# Minibinder design against 2,3-dihydro-2,3-dihydroxybenzoate dehydrogenase

A helical methionine stands out at this site on 2,3-dihydro-2,3-dihydroxybenzoate dehydrogenase, its flexible, nonpolar side chain surrounded by parts of a 65-residue minibinder. Every effect on binding described here, like every structure, is computed by a model and has not been measured at the bench.

Target sequence: MNPTYDFSGRTAFVTGAARGMGLAAATGFAEAGANVALVDRDPDELETVVARFTEAGHKAIGITCDVTEESQVKQAVERAVAEFGSLDMAFNNAGIQADATELADISLDDFDHMQSINLRGIFACMKYELIQMREQESGAIVNNSSLGGFVGVPGRATYHAAKHGVHGLTKTAGLDYAARGIRVNAVAPGIIDTPMVADMKNAEEGVIEDMMRDVPIKRLGRAEEVAAAVLWLCSDASSFVVGHVIAVDGGYVAR

Starting binder sequence: SLSPAQREFLEEYRRLKRRAAEAAEAGDEDNSLRVTVYADSDISVWILVARDKDGKIVAMKFLFE

Structure prediction before any mutation:
Amino acid sequence: MNPTYDFSGRTAFVTGAARGMGLAAATGFAEAGANVALVDRDPDELETVVARFTEAGHKAIGITCDVTEESQVKQAVERAVAEFGSLDMAFNNAGIQADATELADISLDDFDHMQSINLRGIFACMKYELIQMREQESGAIVNNSSLGGFVGVPGRATYHAAKHGVHGLTKTAGLDYAARGIRVNAVAPGIIDTPMVADMKNAEEGVIEDMMRDVPIKRLGRAEEVAAAVLWLCSDASSFVVGHVIAVDGGYVAR
Amino acid sequence: SLSPAQREFLEEYRRLKRRAAEAAEAGDEDNSLRVTVYADSDISVWILVARDKDGKIVAMKFLFE
Repeated sequence: MNPTYDFSGRTAFVTGAARGMGLAAATGFAEAGANVALVDRDPDELETVVARFTEAGHKAIGITCDVTEESQVKQAVERAVAEFGSLDMAFNNAGIQADATELADISLDDFDHMQSINLRGIFACMKYELIQMREQESGAIVNNSSLGGFVGVPGRATYHAAKHGVHGLTKTAGLDYAARGIRVNAVAPGIIDTPMVADMKNAEEGVIEDMMRDVPIKRLGRAEEVAAAVLWLCSDASSFVVGHVIAVDGGYVAR
Repeated sequence: SLSPAQREFLEEYRRLKRRAAEAAEAGDEDNSLRVTVYADSDISVWILVARDKDGKIVAMKFLFE
């Protein structure tokens, strides 16, 4: 039997909300009765998602925001609070990937670009969320990390540096705010299924088998499985969990 | 159906797996390959890596879309 949550009267702020794990988490918050601020840099996809949430009877707004722009992050948080009266839960999920490149061949511009979104962008969101939450003396923040926050992968230096840095932000902010009714944690997802995976598997089953070699559960995760951890970390059921990064990875990092 | 990038990735995967199998069947330790596929959760990024007997990367290809 799965837990159910009642987030009625609470506001969730979700970045990277137009697709993937961000959309799955936003959907879970809305189904639990939360007000939802759907935040993404892509205004067209965001408009489509907002329309679906509204048609389903959910209380949601869309906010276009580039997390590299501090003023846009500040304004996005302020708008969510103006619309809903509080900001109680946050999932800082916006991020990018980069092509695999040996460390010595990576330009500093590419390094800076990765950090500006996956590390500095997370920091900027946390900053304005915490400014609001410390006035409330309540709140829960979940940062999205990855396997790349725990381990290395060849050719992925900039991404892994950013994700390891997110763990440092999570731990320190968790310690800074715990006594004030605010919890900060993170999820570290493993390899999550997408429609693209089905096409690749059908064309070459061996590629998926090789990918699953290091995944003890021997299957891909679902975006909803990550969202379940996010909702739990925002709920009162995790009230003693502070500054923790939970791996949702089918056993990958336990090896 | 597969995109051109997906097709190129799988073509390289098949090429490297065939090379690894041929070296293994021939007992050719000097040309042995270990083929690994990595992926990450946020955006479908797949990384194909081939390592020689000493663990050095001798081929790498990724799919980023």

That methionine is the target's Met200. The binder's first helix lies against it and the stretch through Asp210, while the binder's strands and a connecting loop reach toward the target's Gln97, Pro154 and Gly190. Each variant is built from and compared with the current lead, initially the starting design. All replacements are in the binder.

## Tyrosine 13 to leucine

Changing tyrosine 13 to leucine gives a large predicted loss. From the first helix, the tyrosine rests against the target's Glu204, Gly206, Val207 and Asp210, hydrogen bonding to Asp210 and the backbone of Gly206 and Val207. Leucine has neither ring nor hydroxyl, which may be why the variant cannot be placed reliably on the target.

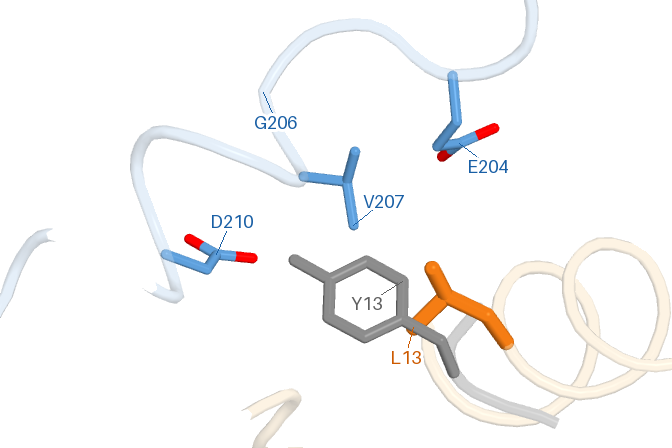
Tyrosine 13 to leucine beside Glu204, Gly206, Val207 and Asp210, with the old side chain gray, the new one orange and target residues blue. Each close-up shows one of several predicted models, with close polar atoms joined by dashes; the description keeps to bonds found in a majority of the models.

## Isoleucine 43 to glycine

Replacing isoleucine 43 with glycine is predicted to be neutral. This loop isoleucine has no consistent target contact, and glycine only grazes the target's Met196 and Val197. A new backbone hydrogen bond from binder Asp42 to target Thr194 may offset packing lost elsewhere.

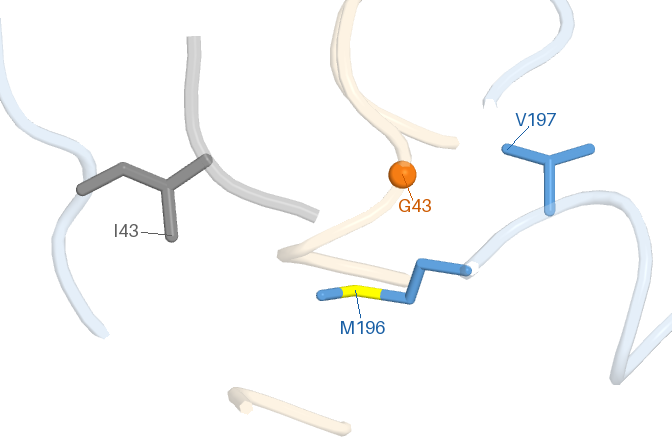
Isoleucine 43 to glycine near target Met196 and Val197, with the old binder laid onto the new pose.

## Leucine 2 to glutamate and glutamate 65 to alanine

Together, leucine 2 to glutamate and glutamate 65 to alanine underperform in silico. Near the binder's two ends, Leu2 covers the target's Asp199, Met200 and Ala203, and Glu65 leans on its Met196. The variant's pose is uncertain. A carboxylate beside Asp199 could be unfavorable, but either replacement may be responsible.

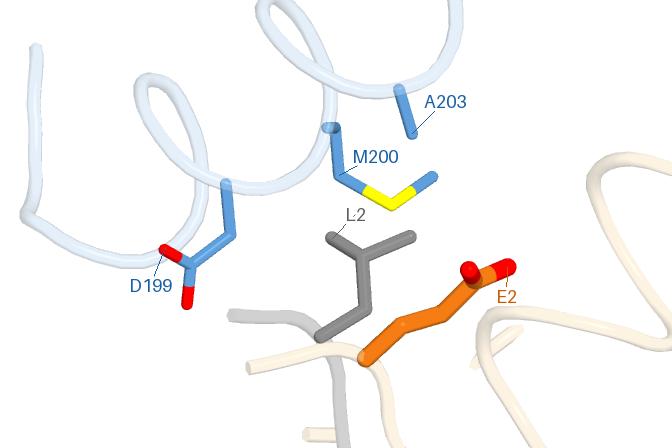
Leucine 2 to glutamate beside target Asp199, Met200 and Ala203.

## Isoleucine 43 to valine

Isoleucine 43 to valine yields a predicted gain. Unlike isoleucine, valine settles against the target's Ile192 and Val197, and the hydrogen bond to target Gln97 passes from binder Asp40 to Asp42. Valine seems small enough to fit here while offering nonpolar surface that glycine lacks. This variant becomes the current lead.

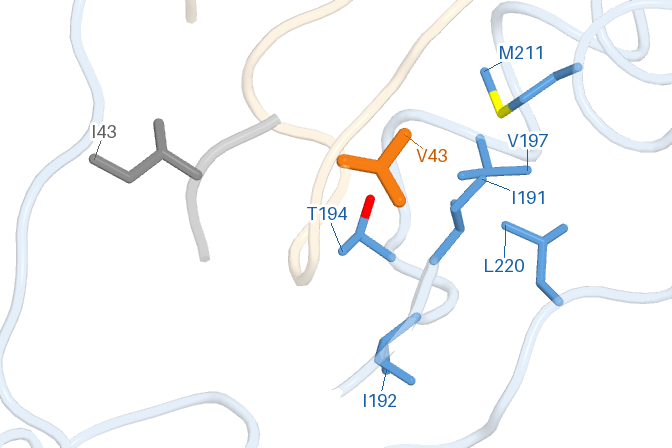
Isoleucine 43 to valine among target Ile191, Ile192, Thr194, Val197, Met211 and Leu220, with the old binder laid onto the new pose.

## Isoleucine 47 to threonine

With isoleucine 47 changed to threonine, predicted binding is essentially unchanged. On the second strand, isoleucine contacts the target's Ala100 and Arg156, whereas threonine just brushes its Val153 and Pro154. New packing by binder Val43 and Phe62 may compensate. The lead keeps isoleucine.

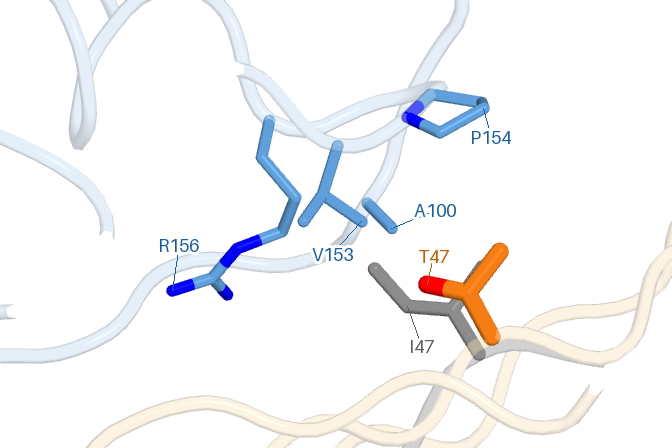
Isoleucine 47 to threonine near target Ala100, Val153, Pro154 and Arg156.

## Aspartate 42 to glutamate

Aspartate 42 to glutamate strongly outperforms the current lead in silico. The loop aspartate hydrogen bonds to target Gln97. Glutamate, one methylene longer, lies against the target's Gly20, Met21 and Ile192 and hydrogen bonds to the Met21 backbone. Binder Asp40 also gains hydrogen bonds involving target Gln97 and Leu147, so the extra reach appears to seat the loop better. Glu42 joins Val43 in the lead.

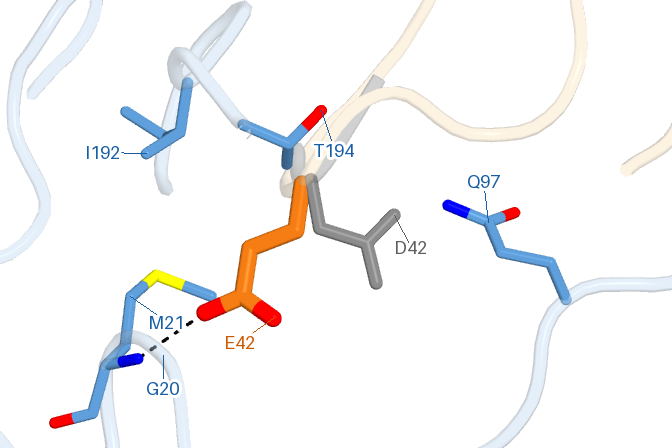
Aspartate 42 to glutamate among target Gly20, Met21, Gln97, Ile192 and Thr194.

## Leucine 10 to isoleucine

Swapping leucine 10 for isoleucine is predicted to be strongly deleterious. In the first helix, leucine spans the target's Met200, Glu204 and Val207. Isoleucine branches closer to the backbone and misses Val207, while binder Thr36 and Asp40 lose hydrogen bonds to the target. The gap at Val207 may unsettle the wider interface.

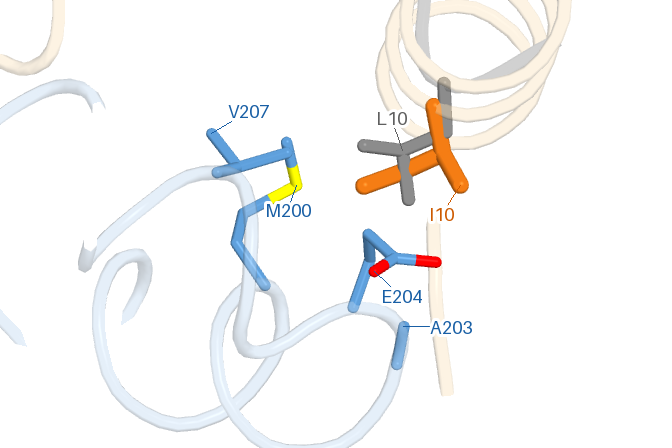
Leucine 10 to isoleucine beside target Met200, Ala203, Glu204 and Val207.

## Leucine 10 to lysine

Leucine 10 to lysine brings a large predicted loss. Lysine lies along the target's Met200, Ala203 and Glu204, but forms no salt bridge with that glutamate and gives up Val207. Binder Phe9 also leaves Met200. Poorer coverage of this nonpolar patch is again a plausible cause.

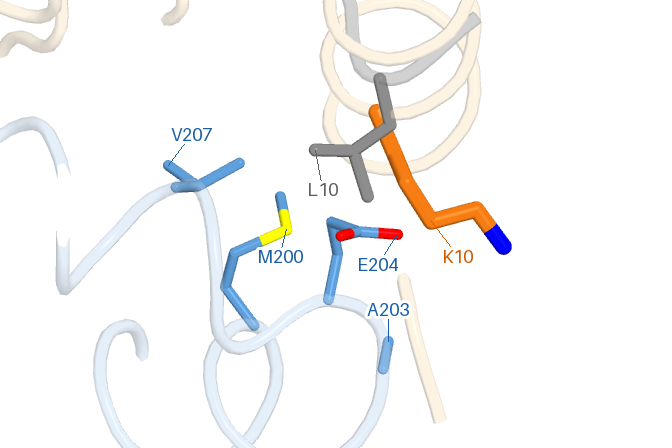
Leucine 10 to lysine beside target Met200, Ala203, Glu204 and Val207.

## Isoleucine 47 to serine

The variant changing isoleucine 47 to serine underperforms by a wide margin in silico. Contact with the target's Ala100 and Arg156 disappears, as do hydrogen bonds from binder Asp40. Threonine's tolerance suggests that a β-branched side chain, which suits a strand, is enough here, although that variant comes from an earlier lead.

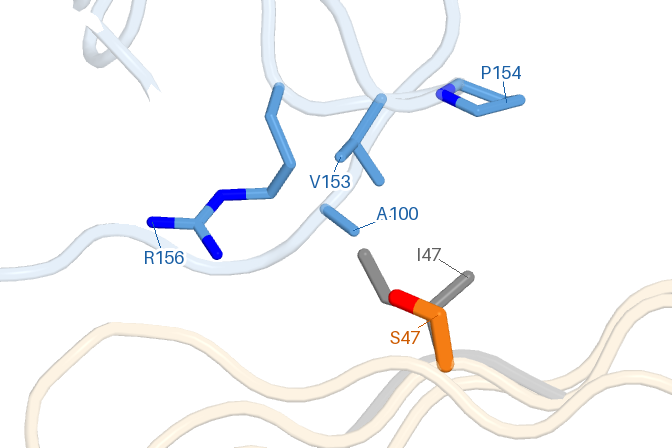
Isoleucine 47 to serine near target Ala100, Val153, Pro154 and Arg156.

## Valine 45 to alanine

A large predicted loss follows from changing valine 45 to alanine. This second-strand valine sits against the target's Gln97 and Arg156, while alanine scarcely reaches Arg156. Binder Asp40 loses its hold on target Gln97 and Leu147, suggesting that valine's nonpolar bulk helps support the neighboring loop.

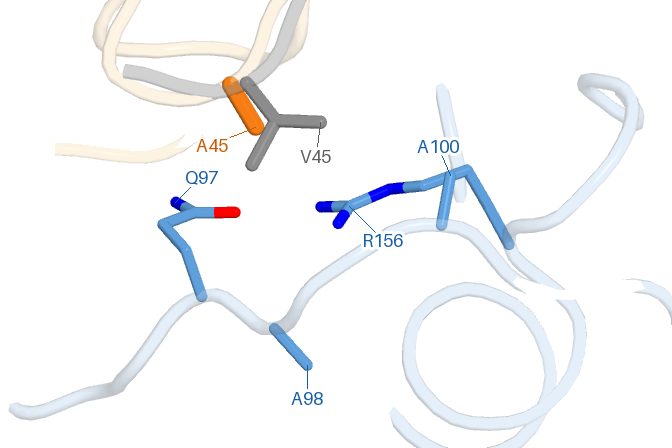
Valine 45 to alanine near target Gln97, Ala98, Ala100 and Arg156.

## Leucine 2 to phenylalanine and valine 45 to threonine

Combining leucine 2 to phenylalanine with valine 45 to threonine is predicted to be highly deleterious. Phenylalanine keeps leucine's contacts with the target's Asp199, Met200 and Ala203. Threonine trades packing on the target's Gln97 and Arg156 for a hydrogen bond to its Ala98 backbone. That lost packing echoes the alanine variant, but the two replacements cannot be judged separately.

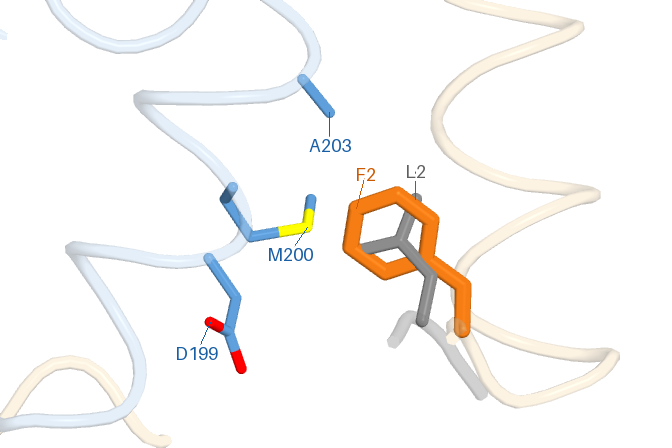
Leucine 2 to phenylalanine beside target Asp199, Met200 and Ala203.

## Leucine 10 to isoleucine and tryptophan 46 to phenylalanine

Leucine 10 to isoleucine paired with tryptophan 46 to phenylalanine is predicted to be beneficial. On the second strand, the smaller ring retains the target's Met200, Val207, Ile208 and Met211 and exchanges Val197 for Met196. Ile10 still misses Val207, but binder Phe9 now reaches it, perhaps filling the gap.

Since Ile10 alone gives a large predicted loss from the same lead, Phe46 accounts for the reversal. Its effect alongside Leu10 is untested. Both replacements enter the current lead.

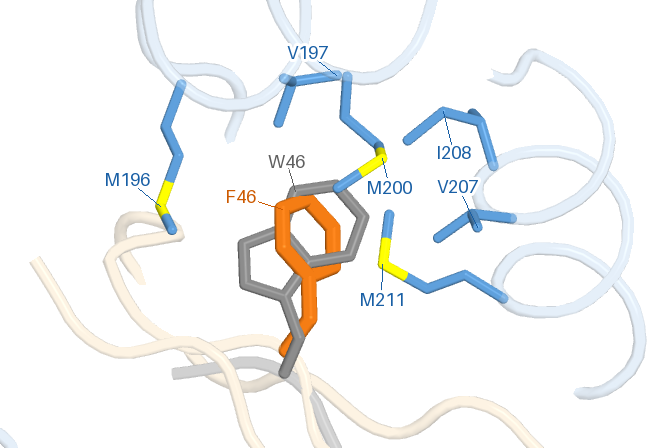
Tryptophan 46 to phenylalanine among target Met196, Val197, Met200, Val207, Ile208 and Met211.

## Serine 41 to glycine and glutamate 42 to aspartate

Serine 41 to glycine with glutamate 42 to aspartate produces a large predicted loss. Glycine preserves serine's backbone hydrogen bonds to the target's Gly190 and Ile192. Aspartate holds on to target Met21 but loses Gly20, Gln97 and Ile192, and binder Asp40 leaves target Leu147. The shorter reach fits the earlier result at position 42, though glycine's flexibility may contribute.

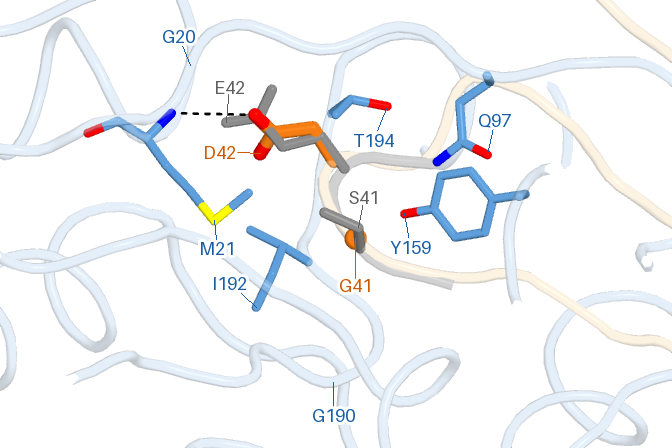
Serine 41 to glycine and glutamate 42 to aspartate among target Gly20, Met21, Gln97, Tyr159, Gly190, Ile192 and Thr194.

## Lysine 17 to asparagine

Lysine 17 to asparagine underperforms in silico. This first-helix lysine forms a salt bridge with the target's Asp210, which the short, neutral asparagine hardly reaches. The bridge seems worth more than any relief from repulsion by the nearby target Arg213.

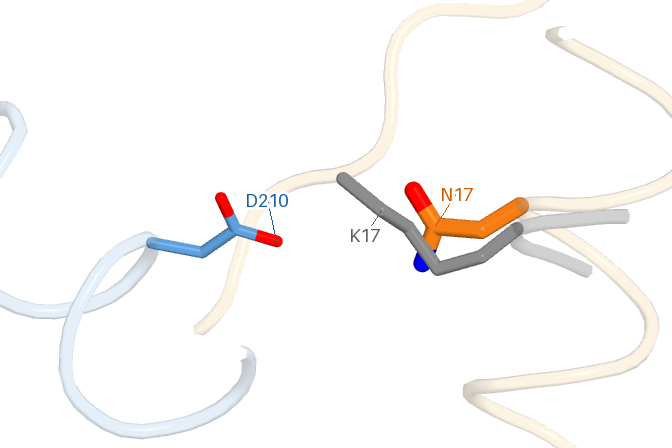
Lysine 17 to asparagine beside target Asp210.

## Leucine 63 to phenylalanine

Changing leucine 63 to phenylalanine is predicted to be deleterious. On the third strand, leucine contacts the target's Met196, and phenylalanine touches both Met196 and Met200. These contacts do not explain the result.

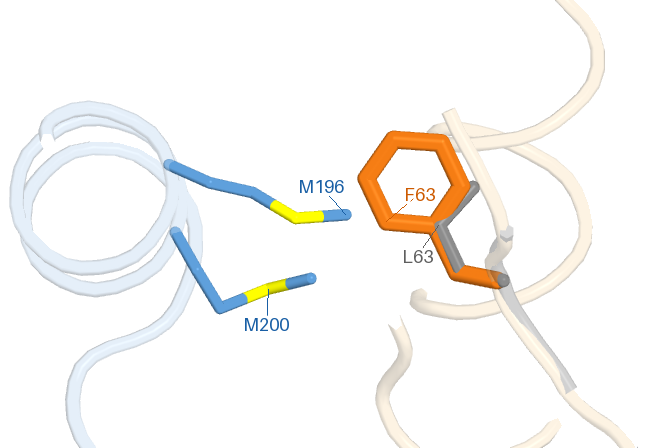
Leucine 63 to phenylalanine beside target Met196 and Met200.

## Valine 43 to glycine and arginine 51 to glutamate

The pair valine 43 to glycine and arginine 51 to glutamate falls far below the current lead in silico. Valine packs against target Val197, and its backbone hydrogen bonds to target Ile192 and Thr194. Glycine leaves only glancing contacts there. On the second strand, Arg51 skims target Pro154, while glutamate has no consistent partner.

Glycine's earlier neutrality is relative to an isoleucine with no stable contacts, so it may cost more once the loop is anchored. The charge reversal could also contribute.

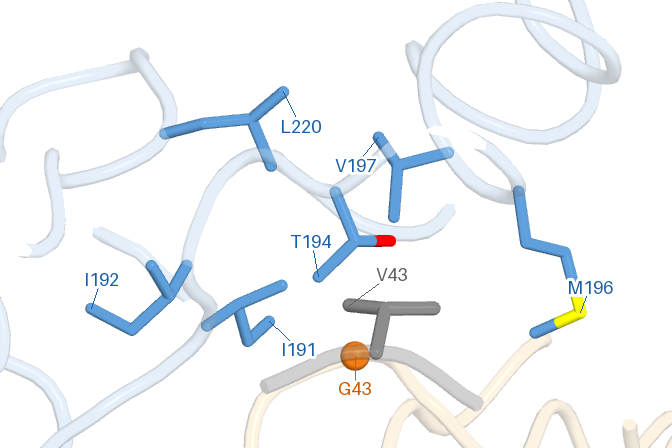
Valine 43 to glycine among target Ile191, Ile192, Thr194, Met196, Val197 and Leu220.

## Phenylalanine 9 to aspartate

Phenylalanine 9 to aspartate causes a large predicted loss. The first-helix ring covers the target's Met200 and Val207, while aspartate makes no lasting contact. Binder residues 63 to 65 also lose packing on target Met196 and Gln97. A small, charged side chain is probably a poor match for this hydrophobic surface.

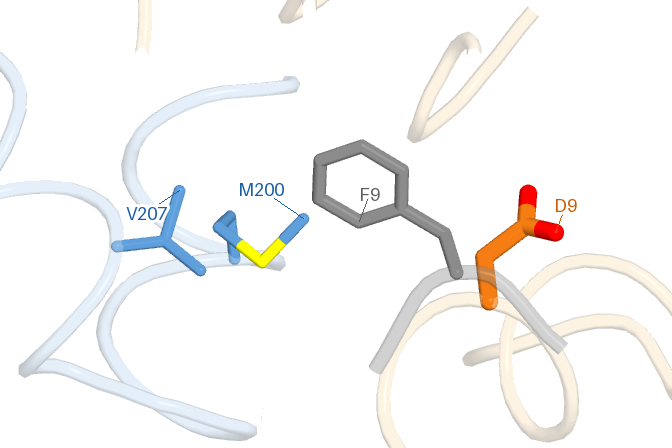
Phenylalanine 9 to aspartate near target Met200 and Val207.

## The resulting design

The best design carries Ile10, Glu42, Val43 and Phe46. It far outperforms the starting binder in silico, and its interface is modelled with confidence.

Final binder sequence: SLSPAQREFIEEYRRLKRRAAEAAEAGDEDNSLRVTVYADSEVSVFILVARDKDGKIVAMKFLFE

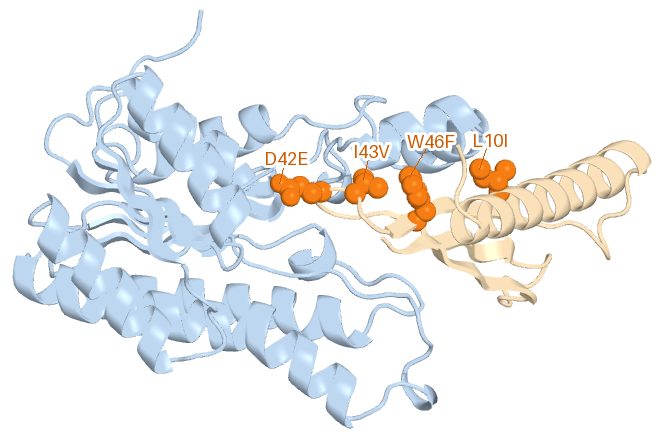
The final complex, with the target pale blue, the binder pale orange and side chains that differ from the start as orange spheres.

## What this target wants from a binder

The predictions favor nonpolar coverage of the target's Met200, Val207 and Met211, supplied by binder Phe9, Ile10, Val37 and Phe46. These positions appear coupled, since Ile10 is favorable only in the variant that also has Phe46. At the patch's edge, target Asp210 is best served by hydrogen bonding from Tyr13 and a salt bridge from Lys17.

In the binder's loop, they favor Asp40 and Ser41 for their hydrogen bonding, a glutamate at 42 long enough to span the target's Gly20, Met21 and Ile192, and a compact valine at 43 against its Val197. The adjoining strand does best with valine at 45 and a β-branched residue at 47.

The predictions disfavor aspartate at binder position 9, lysine at 10, leucine at 13, asparagine at 17, alanine at 45 and serine at 47. Extra contact is no guarantee either, as leucine is preferred over phenylalanine at 63.